# A nanobody against the methyltransferase TrmO

This site on TrmO, a tRNA (N6-threonylcarbamoyladenosine(37)-N6)-methyltransferase from TACK group archaea, poses a mixed chemical problem. Its strands and loops intersperse nonpolar side chains with charged ones, so a binder must bury the former without stripping water from the latter at too great a cost.

Target sequence: MSGVYEIRIKPIGVVRRKEVATYSLDILRMKEAYIEIFKDYRDAMYRIEDNKLLWILWYSHLAEHPKNFIIYPRGDKRRGKKGIFSTRSPSRPNNIMLSLVKLIKRIDNILIVKGIDAYDGSPVIDIKPYSNDLDNPEKVMNL

Starting nanobody: EVQLVESGGGLVQAGGSLRLSCVASGIIVGEHYMAWYRQPPGNERDWVATILDEFLFYADSVKGRFTVSRDNAKNTLYLQMNSLEPEDTATYYCWDINDDIWGQGTLVTVSS

Co-folded model of the target and the binder:
Amino acid sequence: MSGVYEIRIKPIGVVRRKEVATYSLDILRMKEAYIEIFKDYRDAMYRIEDNKLLWILWYSHLAEHPKNFIIYPRGDKRRGKKGIFSTRSPSRPNNIMLSLVKLIKRIDNILIVKGIDAYDGSPVIDIKPYSNDLDNPEKVMNL
Amino acid sequence: EVQLVESGGGLVQAGGSLRLSCVASGIIVGEHYMAWYRQPPGNERDWVATILDEFLFYADSVKGRFTVSRDNAKNTLYLQMNSLEPEDTATYYCWDINDDIWGQGTLVTVSS
């Protein structure tokens, strides 16, 4: 292994939901999920409820490791090939997924959210607020 | 009109048990997100336990001693409190999270 170092990341929480894996991802995004933050990180949640929108970084722990980095999106040959980084496929080198969610309510270490399509048990690795200064597409395009 | 009425509080010796009830009207308890909170004398309201669909969550201070449950036939939320400690002394409140409605509370006093 030449020239590569590993970055170690620990989960900070877990996605919980009642919907089973047979639901489509579109349906899952429209339904509420619960993010349980591990109690060691409770102080990091101070005033998190002031934010209407959150970025959730989570790990697609059930996804297969990709065999190829050029794929048909969603397995559909009609769409043409793309490199994995031009897709949002959960099967990707480090399985890191990104969801922008609406924060519905906070109950202690639990966030009730809408907009995440992770299955029950998916590890959460980080949370960031949506920032209009940093995330607004018009501002970014005008750099 | 949504109403929540807590009962079952009282005086109990340390190490004892109590079961609190929260009888609801105007909602179906099994279809709502429900929680228990408590307010110790002279302090802010603290979270105790939450039931969201099939998921149960507990504050660290009560985990393993308290159990939240519901009886849909009686439209009632319960809090079973075992191994009570003097620090559990508080007024206990039932909360309907969906409607943001609180009950009037029931006082629990745990003596040494």

All structures and outcomes here are computed predictions, untested by experiment. Residues are numbered sequentially along each chain, without an antibody scheme. Each variant is made from the best design so far, called the parent sequence. The first parent has no reliably modelled position on the target.

## 1. Y33I and D53I

Y33I and D53I on the binder lower predicted binding against the parent sequence. Isoleucine displaces a phenol in CDR1 and a carboxylate in CDR2, removing two polar groups. Neither design docks convincingly, so contacts offer no explanation.

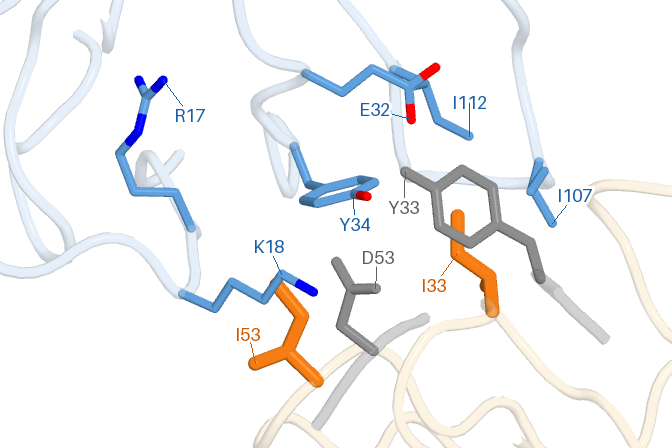
Y33I and D53I near target Lys18, Glu32 and Tyr34, with old side chains gray, new ones orange and target residues blue. Here and below, any dashes link polar atoms that lie close in one sampled model; the text goes by what most predictions agree on, which may be fewer bonds.

## 2. Y33I and D53H

Checked computationally, Y33I with D53H looks like a downgrade. Histidine keeps position 53 polar, but the placement stays uncertain and neither replacement can be blamed individually.

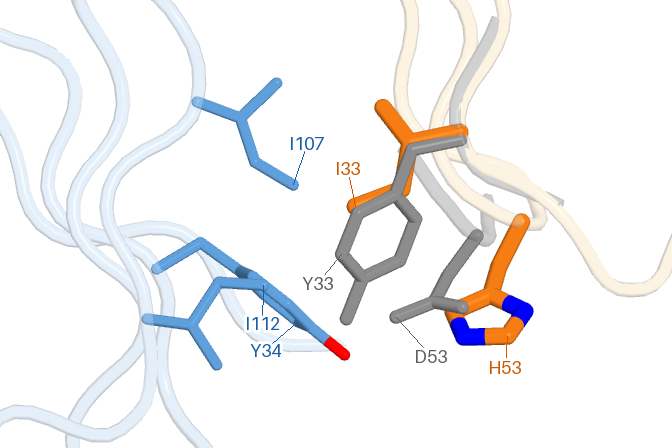
Y33I and D53H near target Tyr34, Ile107 and Ile112, with the old binder laid onto the new pose.

## 3. Y33F

Relative to the parent sequence, Y33F is expected to bind worse. Only the hydroxyl is removed, which suggests that it matters, although no trustworthy pose identifies its partner.

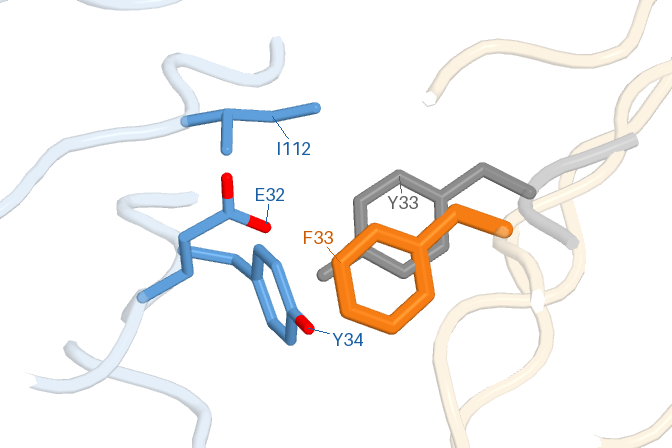
Y33F beside target Glu32, Tyr34 and Ile112.

## 4. Y58L

With Y58L, the binder is predicted to grip about as well as before. This CDR2 position appears indifferent to losing its ring, though docking remains unresolved. The parent stays.

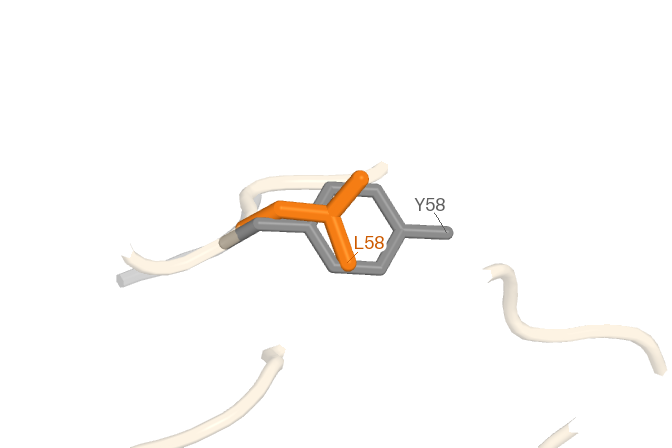
Y58L, with no target residue close enough to draw.

## 5. L52Y and A59V

L52Y and A59V bring predicted binding down. Both add bulk to CDR2, but without a dependable pose the loss has no structural explanation.

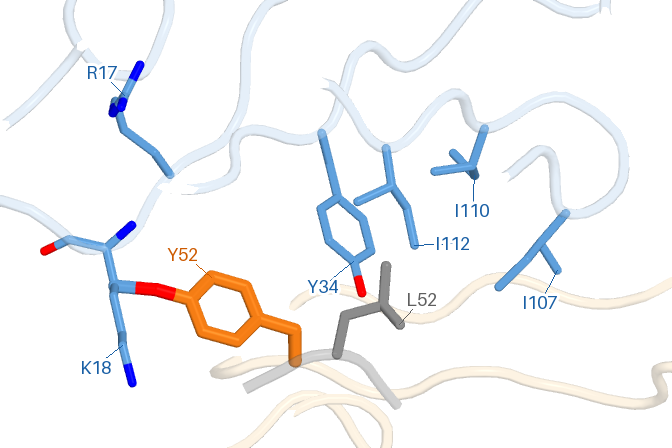
L52Y near target Lys18, Tyr34 and Ile112.

## 6. F55L

In the model, F55L looks like an upgrade and becomes the parent sequence. The binder now has a credible pose, with Leu55 of CDR2 resting against target Arg16, Arg17 and Tyr34. A smaller, flexible hydrocarbon may fit the arginine stems and tyrosine ring more easily than phenylalanine does.

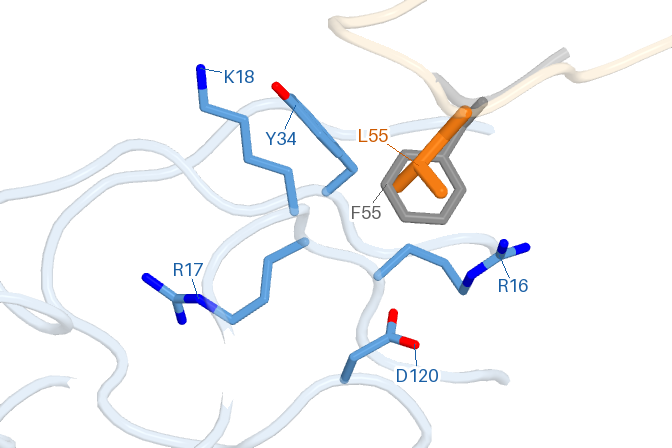
F55L beside target Arg16, Arg17 and Tyr34.

## 7. N98E

Compared with that parent, N98E is expected to bind far worse. Binder Asn98, in CDR3, makes no lasting target contact, yet glutamate leaves the docking uncertain. The contacts do not explain this; added negative charge or altered loop shape might.

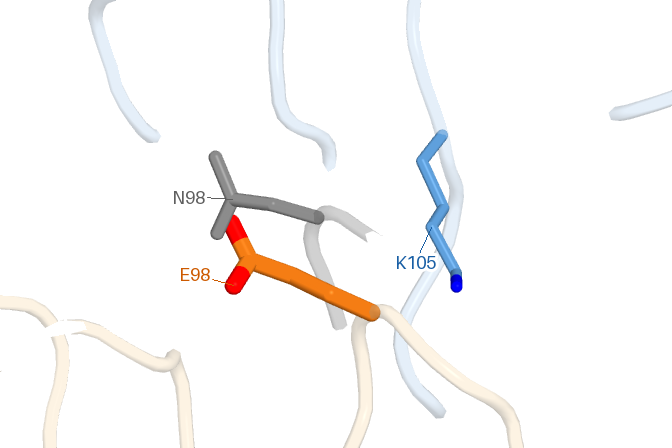
N98E near target Lys105.

## 8. Y33E and L52F

With Y33E and L52F, the modelled grip is far weaker, and the defined pose is lost. In the parent, binder Tyr33 hydrogen-bonds to target Glu32 and Tyr34, and both it and Leu52 lie against target Tyr34 and Ile112. Glutamate could repel Glu32 and phenylalanine could crowd the patch, but their effects are not separated.

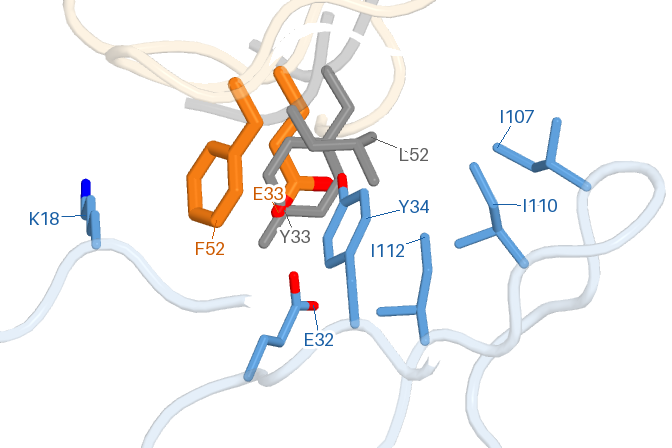
Y33E and L52F among target Glu32, Tyr34 and Ile112.

## 9. D53Y

D53Y sends predicted binding sharply down, leaving no reliable placement. Binder Asp53 forms a salt bridge with target Lys18 and a hydrogen bond with Tyr34. A large neutral ring cannot pair charges with lysine and probably fits this polar spot poorly.

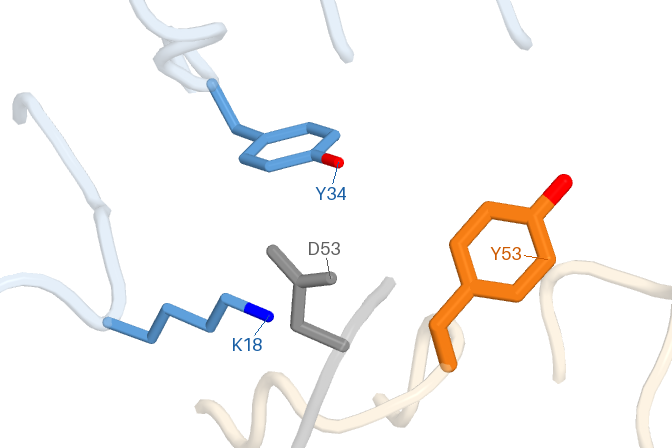
D53Y beside target Lys18 and Tyr34.

## 10. F57W

By computation, F57W is a large downgrade. Binder Phe57, in CDR2, nestles against target Arg16, Glu36 and Ile110, whereas the tryptophan variant finds no convincing pose. The space plausibly suits one ring but not two fused ones.

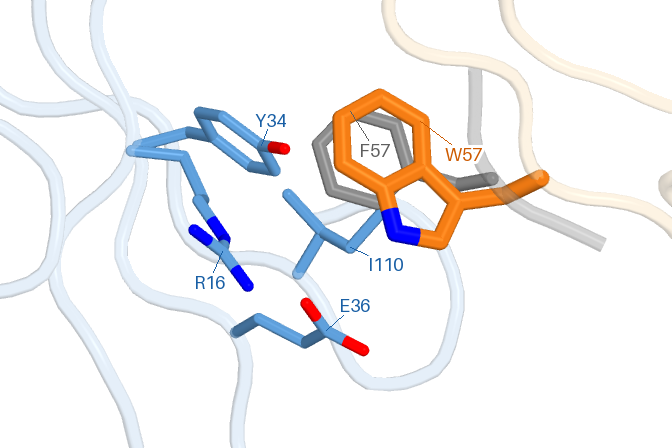
F57W among target Arg16, Tyr34, Glu36 and Ile110.

## 11. L55F and D99T

Relative to the parent sequence, L55F with D99T is predicted to bind worse, and docking becomes doubtful again. Binder Asp99, in CDR3, has no persistent target contact, while Leu55 touches three target residues. Restoring phenylalanine is the likelier cause, given variant 6, though D99T may contribute.

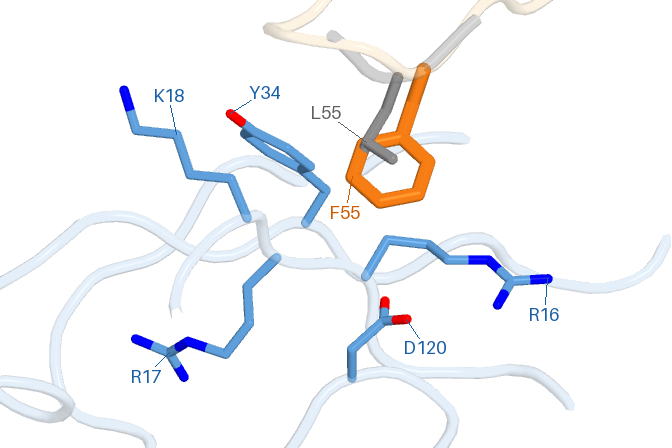
L55F near target Arg16, Arg17 and Tyr34.

## 12. G30S and I97V

With G30S and I97V, the binder is predicted to hold the target better, and both are carried forward. Position 30, in CDR1, makes no steady contact before or after. Val97, in CDR3, keeps isoleucine's contacts with target Lys105 and Ile107 and adds a backbone hydrogen bond to Lys105. The shorter side chain may allow a closer approach, but serine could also help by restricting its loop.

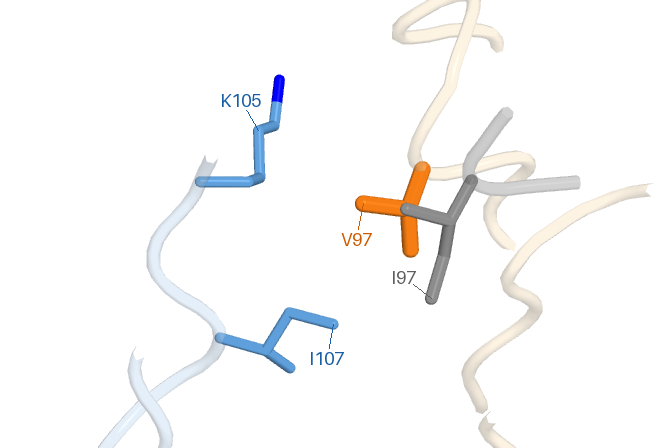
I97V beside target Lys105 and Ile107.

## 13. Y33V and L52V

Y33V and L52V reduce predicted binding. Val33 keeps only its contact with target Ile112, losing the tyrosine's hydrogen bonds and packing with Glu32 and Tyr34. Val52 still reaches Tyr34 but not Ile112, and binder Asp53 loses its hydrogen bond to Tyr34. Together, the valines seem too short to cover this surface.

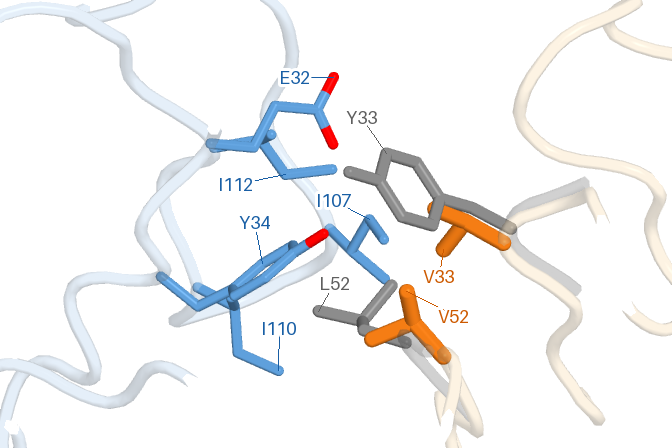
Y33V and L52V near target Glu32, Tyr34 and Ile112.

## 14. E54D and Y58R

The calculation makes E54D with Y58R look like an upgrade, and the pair joins the parent sequence. Neither CDR2 position steadily touches the target, before or after. Elsewhere, binder Tyr33 exchanges packing against target Tyr34 for Ile104 and Lys105, binder Trp95 leaves Lys105, and binder Asp53 comes near the like-charged Glu32. The benefit is presumably indirect, through loop shape or overall charge, and cannot be assigned to either replacement.

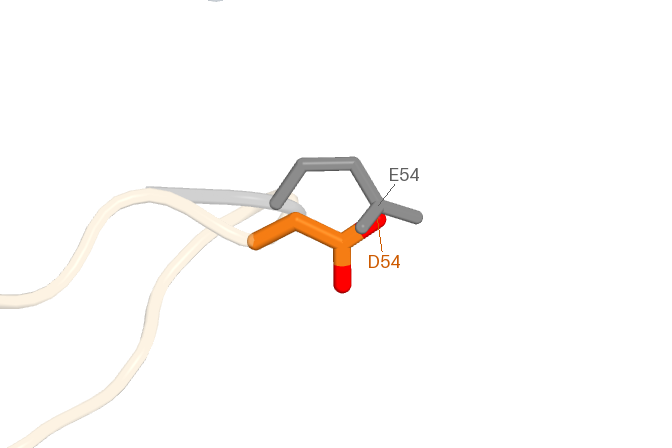
E54D, with no target residue near enough to be shown.

## 15. L55F and V97I

Against the updated parent, L55F with V97I is expected to bind far worse. Phe55 touches the same target residues as leucine, and Ile97 the same as valine. Binder Tyr33, however, returns to target Tyr34 and loses Ile104 and Lys105. The extra bulk may change how the whole binder sits, which unchanged local partners would conceal.

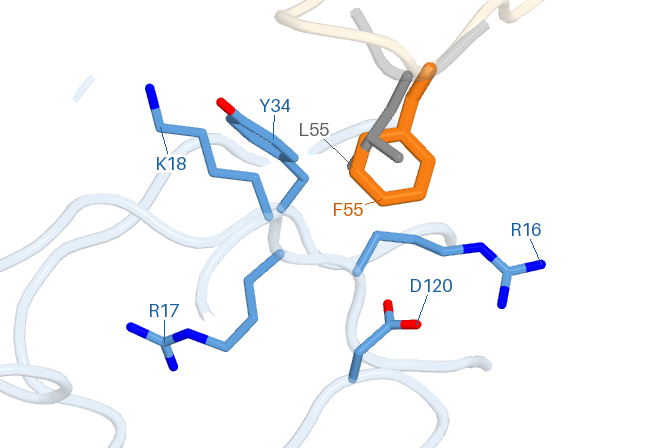
L55F against target Arg16, Arg17 and Tyr34.

## 16. L52I

With L52I, the predicted grip weakens. Ile52 still meets target Tyr34 and Ile112, but binder Tyr33 loses target Ile104 and binder Thr50 loses Ile107. Since the two side chains are isomers, shape is the likely issue: branching next to the backbone may displace neighbours.

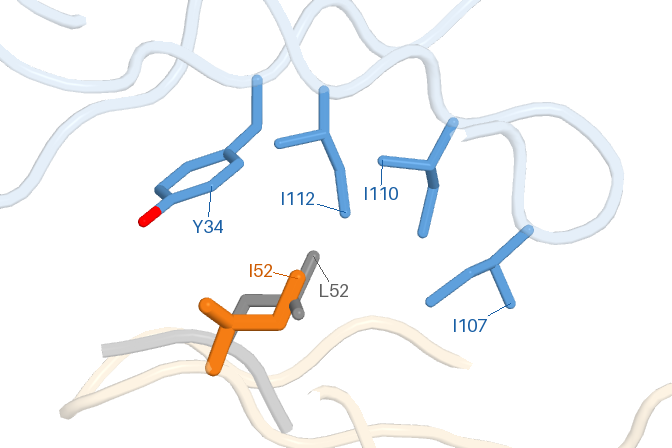
L52I among target Tyr34, Ile107 and Ile112.

## 17. L52D

L52D lowers predicted binding steeply. Asp52 gains a salt bridge to target Lys18 and a hydrogen bond to Tyr34, and binder Leu55 now touches Lys18. However, position 52 abandons target Ile112, and binder Tyr33 no longer packs against Glu32, Ile104 or Lys105. The new polar bonds apparently cannot repay that lost burial.

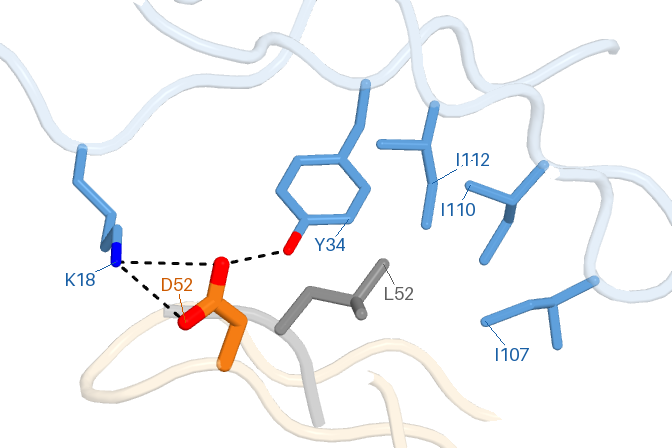
L52D near target Lys18, Tyr34 and Ile112.

## 18. Y33L and F57R

Modelled together, Y33L and F57R look like a large downgrade, with no dependable pose. Leucine cannot reproduce binder Tyr33's hydrogen bond to target Glu32. Arginine puts a positive charge where Phe57 lies against target Arg16, Tyr34, Glu36 and Ile110. Either replacement could account for the loss.

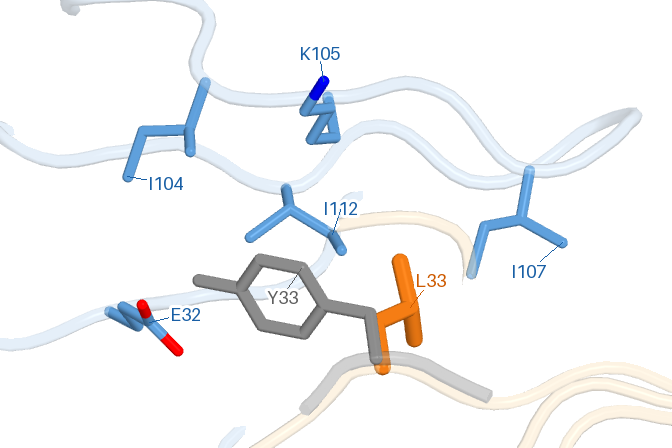
Y33L near target Glu32, Ile104, Lys105 and Ile112, with the variant laid onto the earlier design's pose.

## What this target asks of a binder

The best design is variant 14, carrying G30S, E54D, F55L, Y58R and I97V. It is predicted to bind far better than the start, with a confidently modelled interface.

Final sequence: EVQLVESGGGLVQAGGSLRLSCVASGIIVSEHYMAWYRQPPGNERDWVATILDDLLFRADSVKGRFTVSRDNAKNTLYLQMNSLEPEDTATYYCWDVNDDIWGQGTLVTVSS

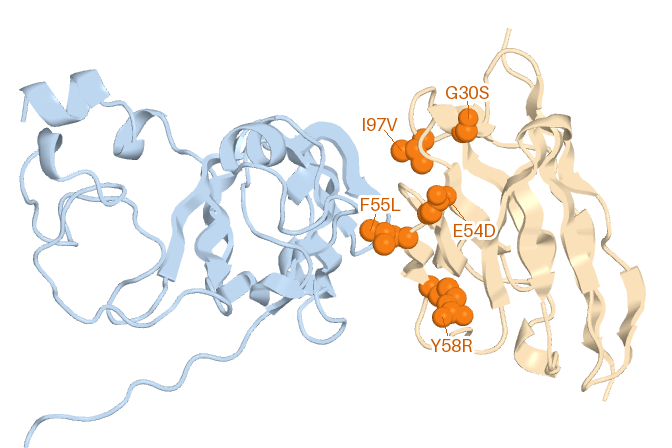
The final complex, with the target pale blue, the binder pale orange and side chains that differ from the start as orange spheres.

The predictions favor closely fitted nonpolar side chains in CDR2: leucine at 52 over target Tyr34 and Ile112, leucine at 55 against Arg16, Arg17 and Tyr34, and phenylalanine at 57 between Arg16, Tyr34, Glu36 and Ile110. Valine at 97 suits target Lys105 and Ile107, though it is never tested alone.

They also favor two polar anchors. Binder Tyr33 hydrogen-bonds to target Glu32 while covering Ile104, Lys105 and Ile112, and binder Asp53 sits by target Lys18 and hydrogen-bonds to Tyr34. Three unvaried binder residues complete the modelled interface: framework Trp47 against target Ile107, Asp108 and Ile110, Thr50 against Ile107, and framework Asp60 in a salt bridge with Lys39.

The predictions disfavor larger side chains at 53, 55 and 57, loss of the hydroxyl at 33, isoleucine or aspartate at 52, and glutamate at 98. Above all, they argue against buying a salt bridge at the expense of nonpolar fit.